Target: DUF6086 family protein from an unclassified Undibacterium.

Target sequence: MGYWIGIGDKSIWQPSLTIGKLFIAQIRVMENVLKLESGFVEQASDMFDIHEDQLNVFIAKLCEFQTESRHVVLKSQLLPTLAIMIELFKRVNSGNFEKLLVSEELLAISAEVSKSMPS

Starting nanobody, numbered sequentially along the chain: EVQLVESGGGLVQPGGSLRLSCAASGRTSDIQAAGWFRQAPGKGRELVASIWIRSGSPYYPDSVEGRFTISRDNAKRMVYLQMNSLRAEDTAVYYCAAYVILNPTSSDYYWGQGTQVTVSS

The two are predicted to dock like this:
């Protein structure tokens, strides 16, 4: 069927196999770039647990990295993954979506992709 | 562990200007980002401006349309909001906020108590 991404017994996102593989691969690359663990921890080949405290710090650092970059290509490459991560952040941290780190533009992109992100 | 104190609010006529100040104390070296939020009666808090502390790179939502400018002075541990061309809809309590990362698995937000800005003729 697809990937299961969640916290404990709670499903946060169940992407298709192809989308899940792509997303996790992108996250692993970004972990390497930032030298920081993302909080997506493999429990089985298509099942991942979210470690909330690691995810919060990772998203903050990734947002800063994307914002600070002067390279249009790099900024463009990070946006699709960031938009998905922001939606996952909201699902995990439902009271924190009004924080300093996310622009209205990124929130709007995240809201659009969320329409295709079944839990 | 981080304390934020706002100042500079007050009553001003439409078209006028105000400068808000936010003094940070405590473990201020761990502040990654800071900014200003506002809350009008009956509404939620909304971001007005933010700034990455290390680089000084700012962000503004469309609602302030180049009327507001955020800046920081890291040596003085201050964050400022210059508000120009004020309108009645800018009337709100303005809160300074800071996002602090202590380590790869620990972060938190800190908030000031707020300062009232009233724009009326």
């Amino acid at each position: 069927m697809g990937y299961w991404i969640g916290i404990g017994d709670k499903s946060i996102w169940q992407p298709s196999l192809t989308i899940g593989k792509l997303f996790i691969a992108q996250i692993r690359v970004m972990e390497n770039v930032l030298k920081l663990e993302s909080g997506f921890v493999e429990q089985a080949s298509d099942m991942f647990d979210i470690h909330e405290d690691q995810l919060n710090v990772f998203i903050a650092k990734l947002c800063e990295f994307q914002t600070e970059s002067r390279h249009v290509v790099l900024k463009s490459q990070l946006l699709p993954t960031l938009a998905i991560m922001i939606e996952l952040f909201k699902r995990v941290n439902s009271g924190n979506f009004e924080k300093l780190l996310v622009s209205e533009e990124l929130l709007a992109i995240s809201a659009e992709v969320s329409k295709s992100m079944p839990s | 562990e981080v304390q934020l104190v706002e100042s500079g609010g007050g009553l001003v006529q439409p078209g006028g200007s105000l400068r808000l100040s936010c003094a940070a104390s405590g473990r201020t070296s761990d502040i990654q980002a800071a900014g200003w939020f506002r809350q009008a009666p009956g509404k939620g808090r909304e971001l007005v401006a933010s700034i990455w502390i290390r680089s000084g790179s700012p962000y503004y939502p469309d609602s302030v349309e180049g009327r507001f400018t955020i800046s920081r002075d890291n040596a003085k541990r201050m964050v400022y909001l210059q508000m120009n061309s004020l309108r009645a809809e800018d009337t709100a309590v303005y809160y300074c906020a800071a996002y602090v990362i202590l380590n790869p698995t620990s972060s938190d937000y800190y908030w000031g108590q707020g300062t009232q800005v009233t724009v009326s003729s």

All structures and binding effects here are computed estimates that only experiments could confirm.

The triple mutation A97->M, S107->N and Y109->K seems to diminish predicted affinity sharply. In the parent, Y109 rests on target L100, S107 grazes target N56 and V57, and A97 makes no steady contact. The mutant has no reliable bound structure. Replacing an aromatic ring with a charge beside a leucine may hurt, but the three effects cannot be separated.

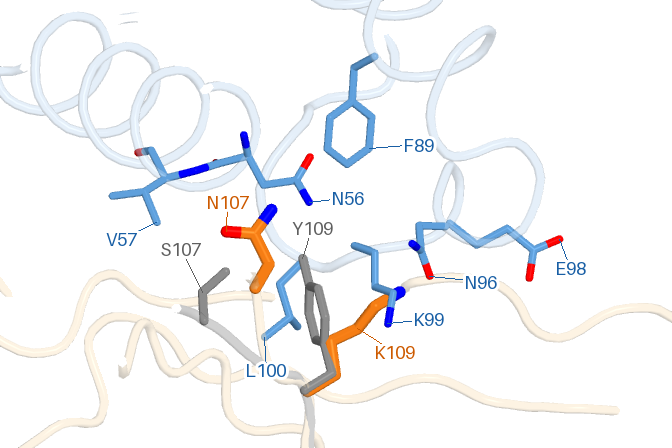
Y109->K and S107->N on the parent's pose, with old side chains gray, new ones orange, and target residues including N56, V57 and L100 blue. Dashes in these pictures mark polar contacts in a single prediction; the text goes by what most predictions agree on, which may be fewer bonds.

Following T105->S, the complex is predicted to be more stable. This CDR3 position loses a methyl group but still sits against target Q54. In CDR2, W52 trades packing on target T67 for a hydrogen bond and gains contact with target E68, so the benefit may come from a small shift across the interface. This mutant becomes the parent.

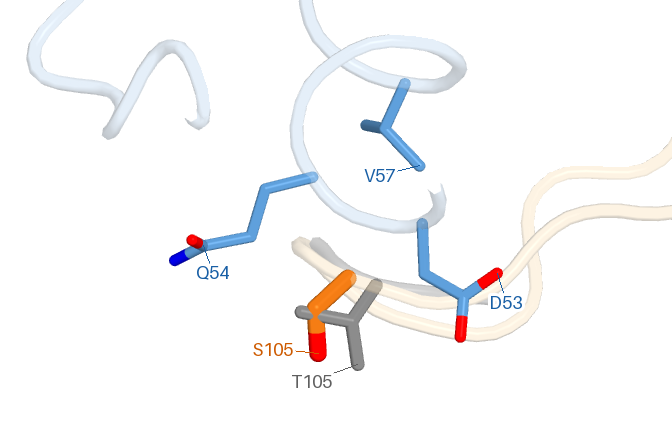
T105->S beside target D53, Q54 and V57.

With A98->Y, modelled binding gets much worse. The CDR3 alanine only brushes target L100, and the tyrosine mutant cannot be placed confidently on the target. A light contact need not mean there is room for a ring.

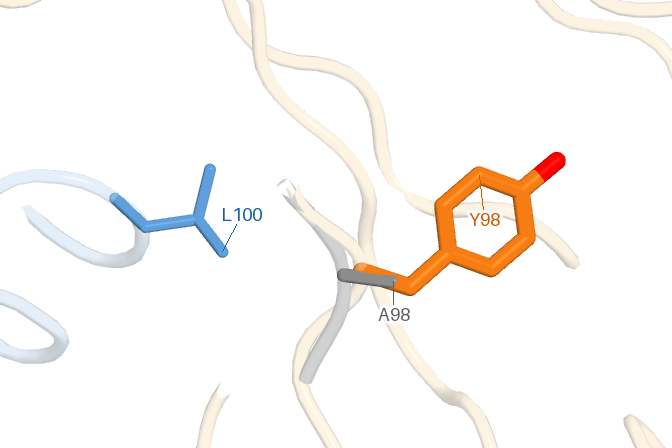
A98->Y on the parent's pose, beside target L100.

The Y109->L mutant should, by prediction, bind far less tightly than the parent. Y109 in CDR3 now lies against target F97, and with leucine no dependable complex emerges. In this background, a smaller aliphatic side chain apparently cannot stand in for the ring.

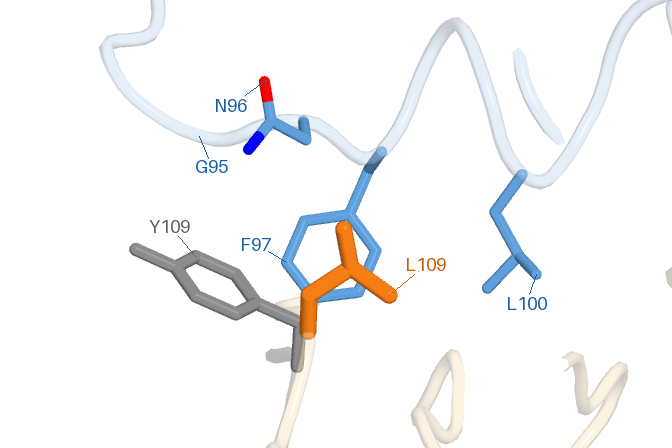
Y109->L on the parent's pose, near target N96, F97 and L100.

I101->N is expected to yield a much looser binder. The CDR3 isoleucine packs against target V57 and K61, whereas the mutant has no clear binding mode. A polar amide is probably a poor partner for valine and the hydrocarbon stem of lysine.

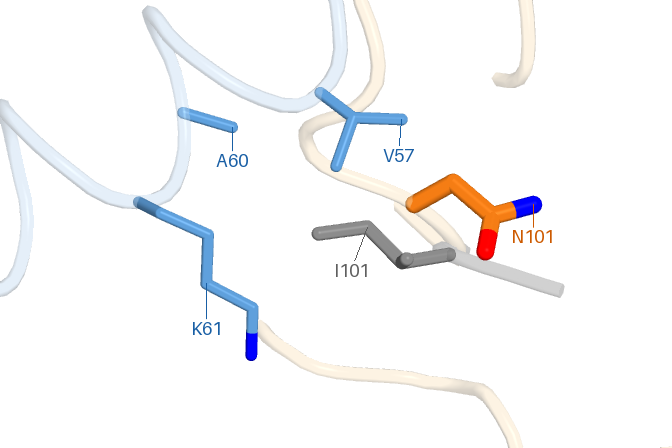
I101->N on the parent's pose, with target V57, A60 and K61.

Predicted binding with S106->P worsens greatly. The serine only skims target D53 and V57, yet the mutant's placement becomes uncertain. Proline restricts the backbone and removes its amide hydrogen, which may distort CDR3.

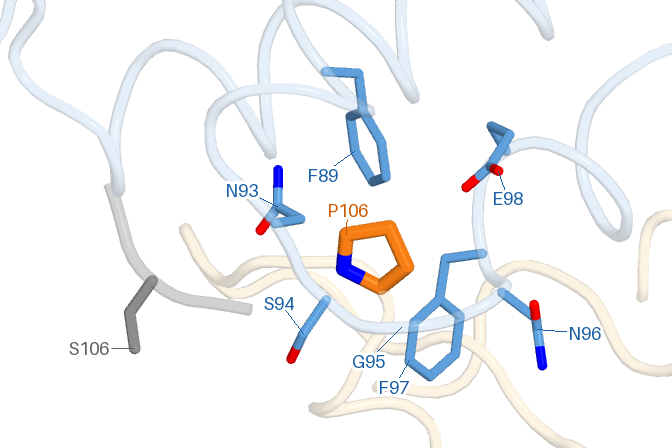
S106->P on the parent's pose, with target residues including F89, N96 and F97.

A98->F seems to diminish computed affinity severely. The alanine's slight contact with target L100 again gives way to an unreliable complex. Since phenylalanine and tyrosine fare alike, bulk is a likelier cause than the hydroxyl.

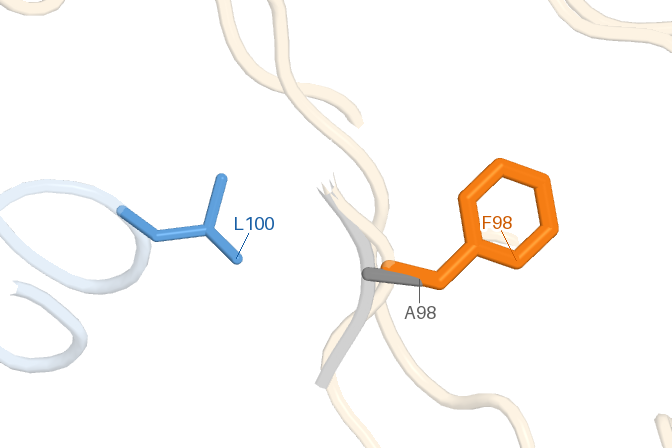
A98->F on the parent's pose, beside target L100.

Following A97->E, Y109->F and Y110->F, the modelled complex is less stable. E97 presses on target L100, which alanine only grazed, and F109 meets target L100 and L101 instead of F97. Position 110 makes no steady contact either way. In CDR2, W52 loses its hydrogen bond to target T67 and its packing on E68, and binder S57 loses its hydrogen bond to that glutamate. These losses may outweigh the new packing, though no single mutation can be blamed.

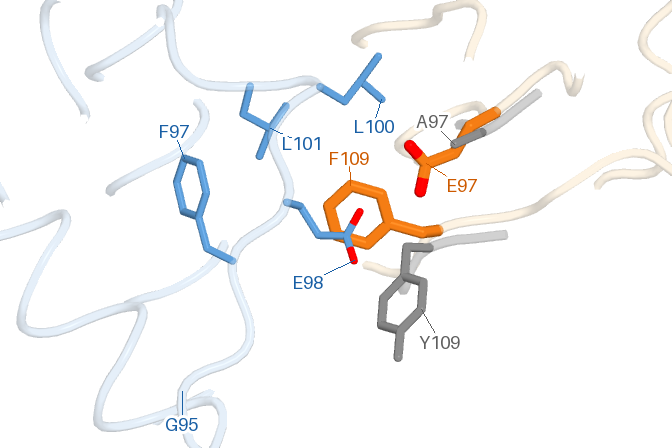
Y109->F and A97->E near target F97, L100 and L101.

When it comes to S55->H, S105->T and S106->T, predicted binding gets far worse. H55 keeps the hydrogen bond to target E68 and adds packing, T105 stays on target Q54, and T106 brushes target V57 but no longer D53. Binder Y109 gains a hydrogen bond to the backbone of target F97. However, binder Q32 and W52 lose theirs to target K61 and T67, respectively, and W52 leaves target E68. Undoing the earlier gain at 105 plausibly explains part of the drop.

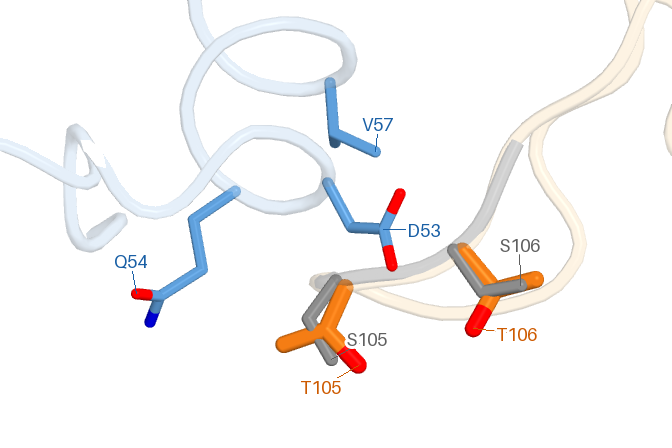
S105->T and S106->T beside target D53, Q54 and V57.

The P104->G mutant is expected to bind much less tightly than the parent. The CDR3 proline rests on target L36, and with glycine there is no convincing bound arrangement. Losing both a nonpolar ring and a backbone restraint may leave the loop too floppy.

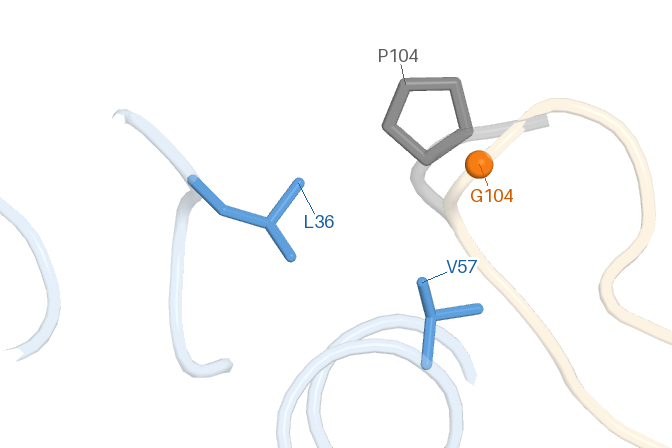
P104->G on the parent's pose, near target L36 and V57.

P104->R, S107->K and Y110->D, applied together, yield a far looser binder in the prediction. The parent's P104 contacts target L36, S107 skims target N56 and V57, and Y110 has no steady partner. The mutant cannot be positioned reliably. Losing the proline could be enough, so the cost of three new CDR3 charges is unclear.

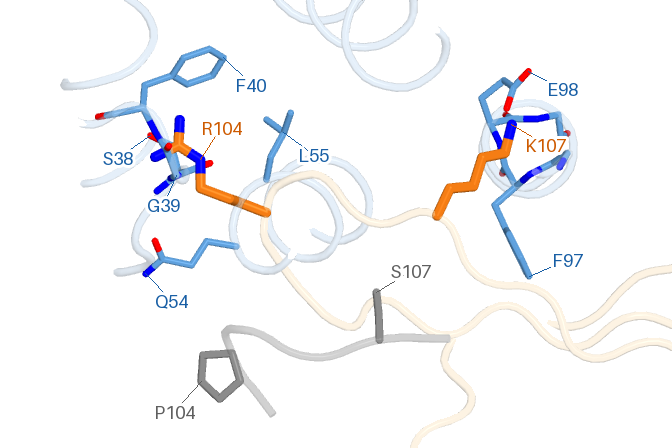
P104->R and S107->K on the parent's pose, with target residues including F40, Q54 and F97.

Computed binding with R54->K, Y99->F and Y109->L improves. In CDR3, F99 gives up the tyrosine's hydrogen bond to the backbone of target N56, keeps target A60 and L101, and adds target F97. L109 also touches F97, as Y109 did, while position 54 in CDR2 still has no steady contact. Y109->L alone was very damaging, so its effect depends on context. F99 may compensate by filling this nonpolar patch, although no mutant isolates it. All three mutations carry forward.

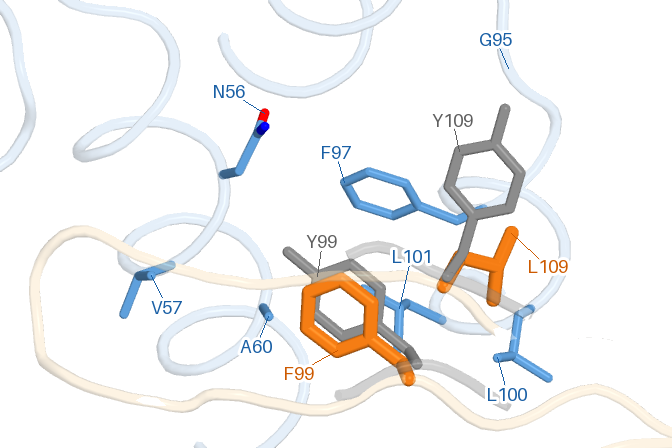
Y99->F and Y109->L among target N56, A60, F97 and L101.

Y59->D seems to diminish predicted affinity drastically. The CDR2 tyrosine lies on target S103 and hydrogen-bonds to the backbone of target E104, while the mutant gives no trustworthy complex. Aspartate lacks the ring's reach and may also be repelled by that glutamate.

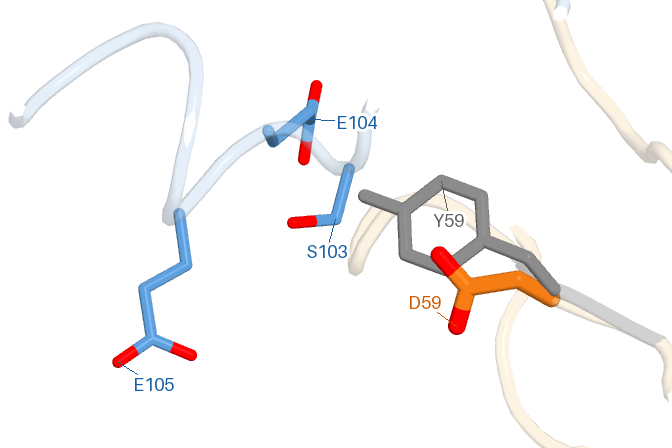
Y59->D on the parent's pose, beside target S103, E104 and E105.

Following Q32->I, the computed complex is more stable. This CDR1 position loses its hydrogen bond to target K61, and isoleucine only grazes target A60. The contacts do not explain the gain, but the hydrogen bond appears dispensable. This mutant becomes the parent.

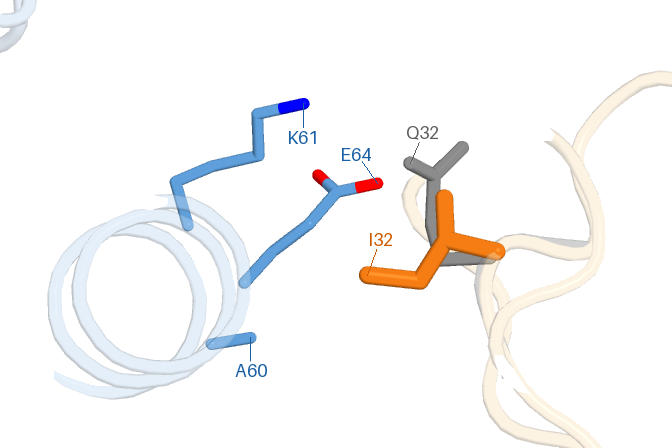
Q32->I near target A60, K61 and E64.

With W52->K, S107->T and L109->N, modelled binding gets much worse. The parent's W52 covers target C63, E64, E68 and L101 and hydrogen-bonds to T67. Its S107 brushes target N56 and V57, and its L109 now rests on target N96. The mutant has no well-defined position. Losing the broad indole is a likely cause, but the other mutations may contribute.

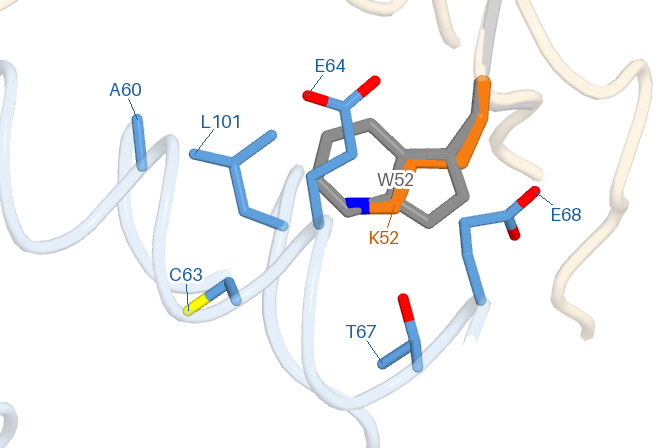
W52->K on the parent's pose, among target C63, E64, T67, E68 and L101.

The G35->D mutant is predicted to bind far less tightly than the parent. This CDR1 glycine lightly touches target L100, and with aspartate no credible complex forms. The added side chain probably crowds the site or buries a charge against the leucine.

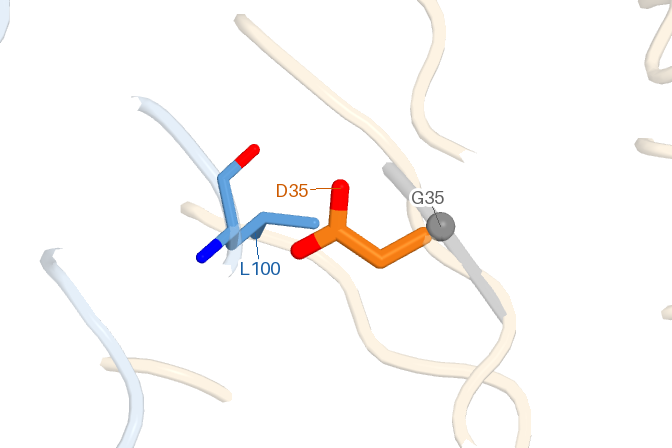
G35->D on the parent's pose, beside target L100.

N103->S yields a binder predicted to be about equivalent to the parent. Both side chains only skim target V57, suggesting that this CDR3 position accepts either small polar residue. The parent keeps N103.

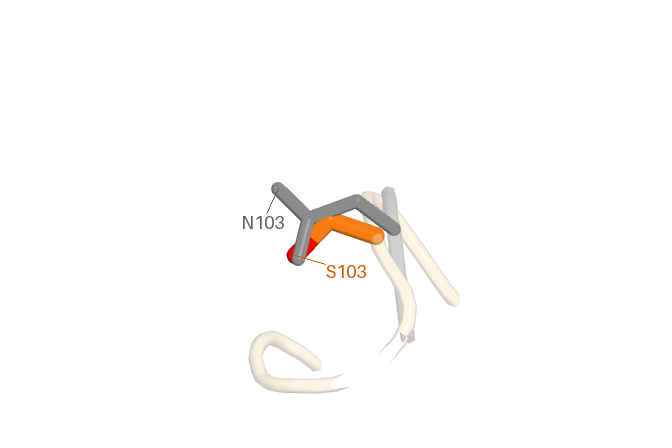
N103->S, with no target residue close enough to be drawn.

Predicted binding with W52->M worsens. Methionine keeps target C63 and E64 and packs against T67, but loses the hydrogen bond there and the contacts with target E68 and L101. Binder S55 and S57 also lose their hydrogen bonds to target E68, and framework L47 leaves target L100. New packing by binder I32 on target A60 and E64, and by binder A33 on target L100, does not make up the difference. The rigid indole may help hold CDR2 in place.

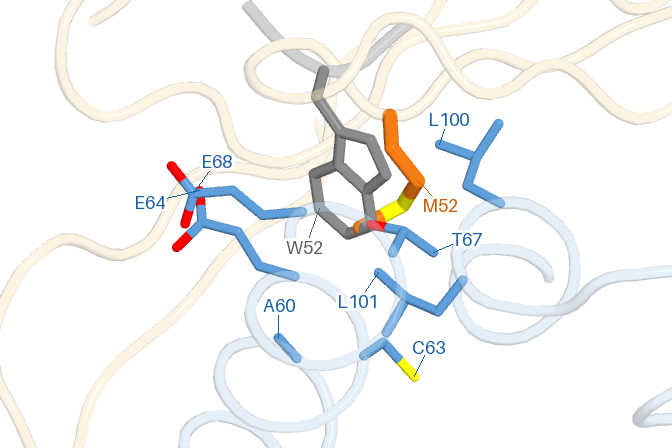
W52->M among target C63, E64, T67, E68 and L101.

The best design carries Q32->I, R54->K, Y99->F, T105->S and Y109->L. Its interface is confidently modelled, and it is predicted to bind far better than the starting nanobody.

Final sequence: EVQLVESGGGLVQPGGSLRLSCAASGRTSDIIAAGWFRQAPGKGRELVASIWIKSGSPYYPDSVEGRFTISRDNAKRMVYLQMNSLRAEDTAVYYCAAFVILNPSSSDLYWGQGTQVTVSS

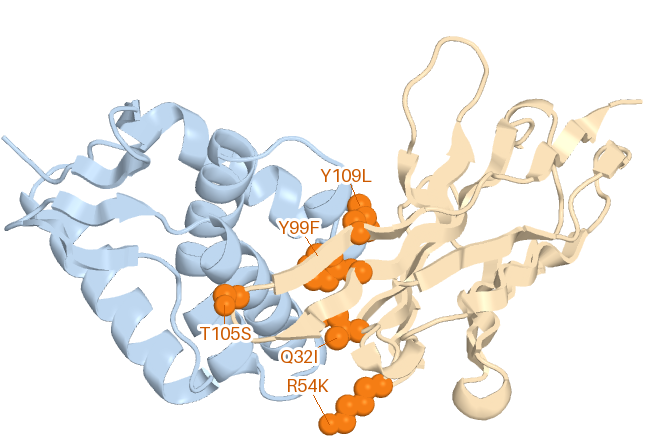
The final complex, with the target pale blue, the binder pale orange and side chains that differ from the start as orange spheres.

Against this target, the predictions favor nonpolar packing edged by hydrogen bonds from CDR2. They prefer tryptophan at binder position 52, spanning the target helix from C63 to E68 and bonding to T67, with binder S55 and S57 bonding to target E68. Binder Y59 reaches target S103 and E104. Framework F37 and L47 pack around target L100, whose backbone bonds to binder S50.

In CDR3, the favored residues are a hydrophobic I101 against target V57 and K61, a rigid P104 against target L36, and serine over threonine at 105 beside target Q54. An aromatic F99 suits target A60, F97 and L101, while leucine at binder 109 is supported only alongside F99 and K54. In CDR1, isoleucine is preferred to glutamine at 32.

The predictions argue against rings at binder position 98 or aspartate at 35, both close to target L100. They also disfavor aspartate at binder 59, asparagine at 101, glycine at 104, proline at 106, and extra packing gained at the expense of the CDR2 hydrogen bonds.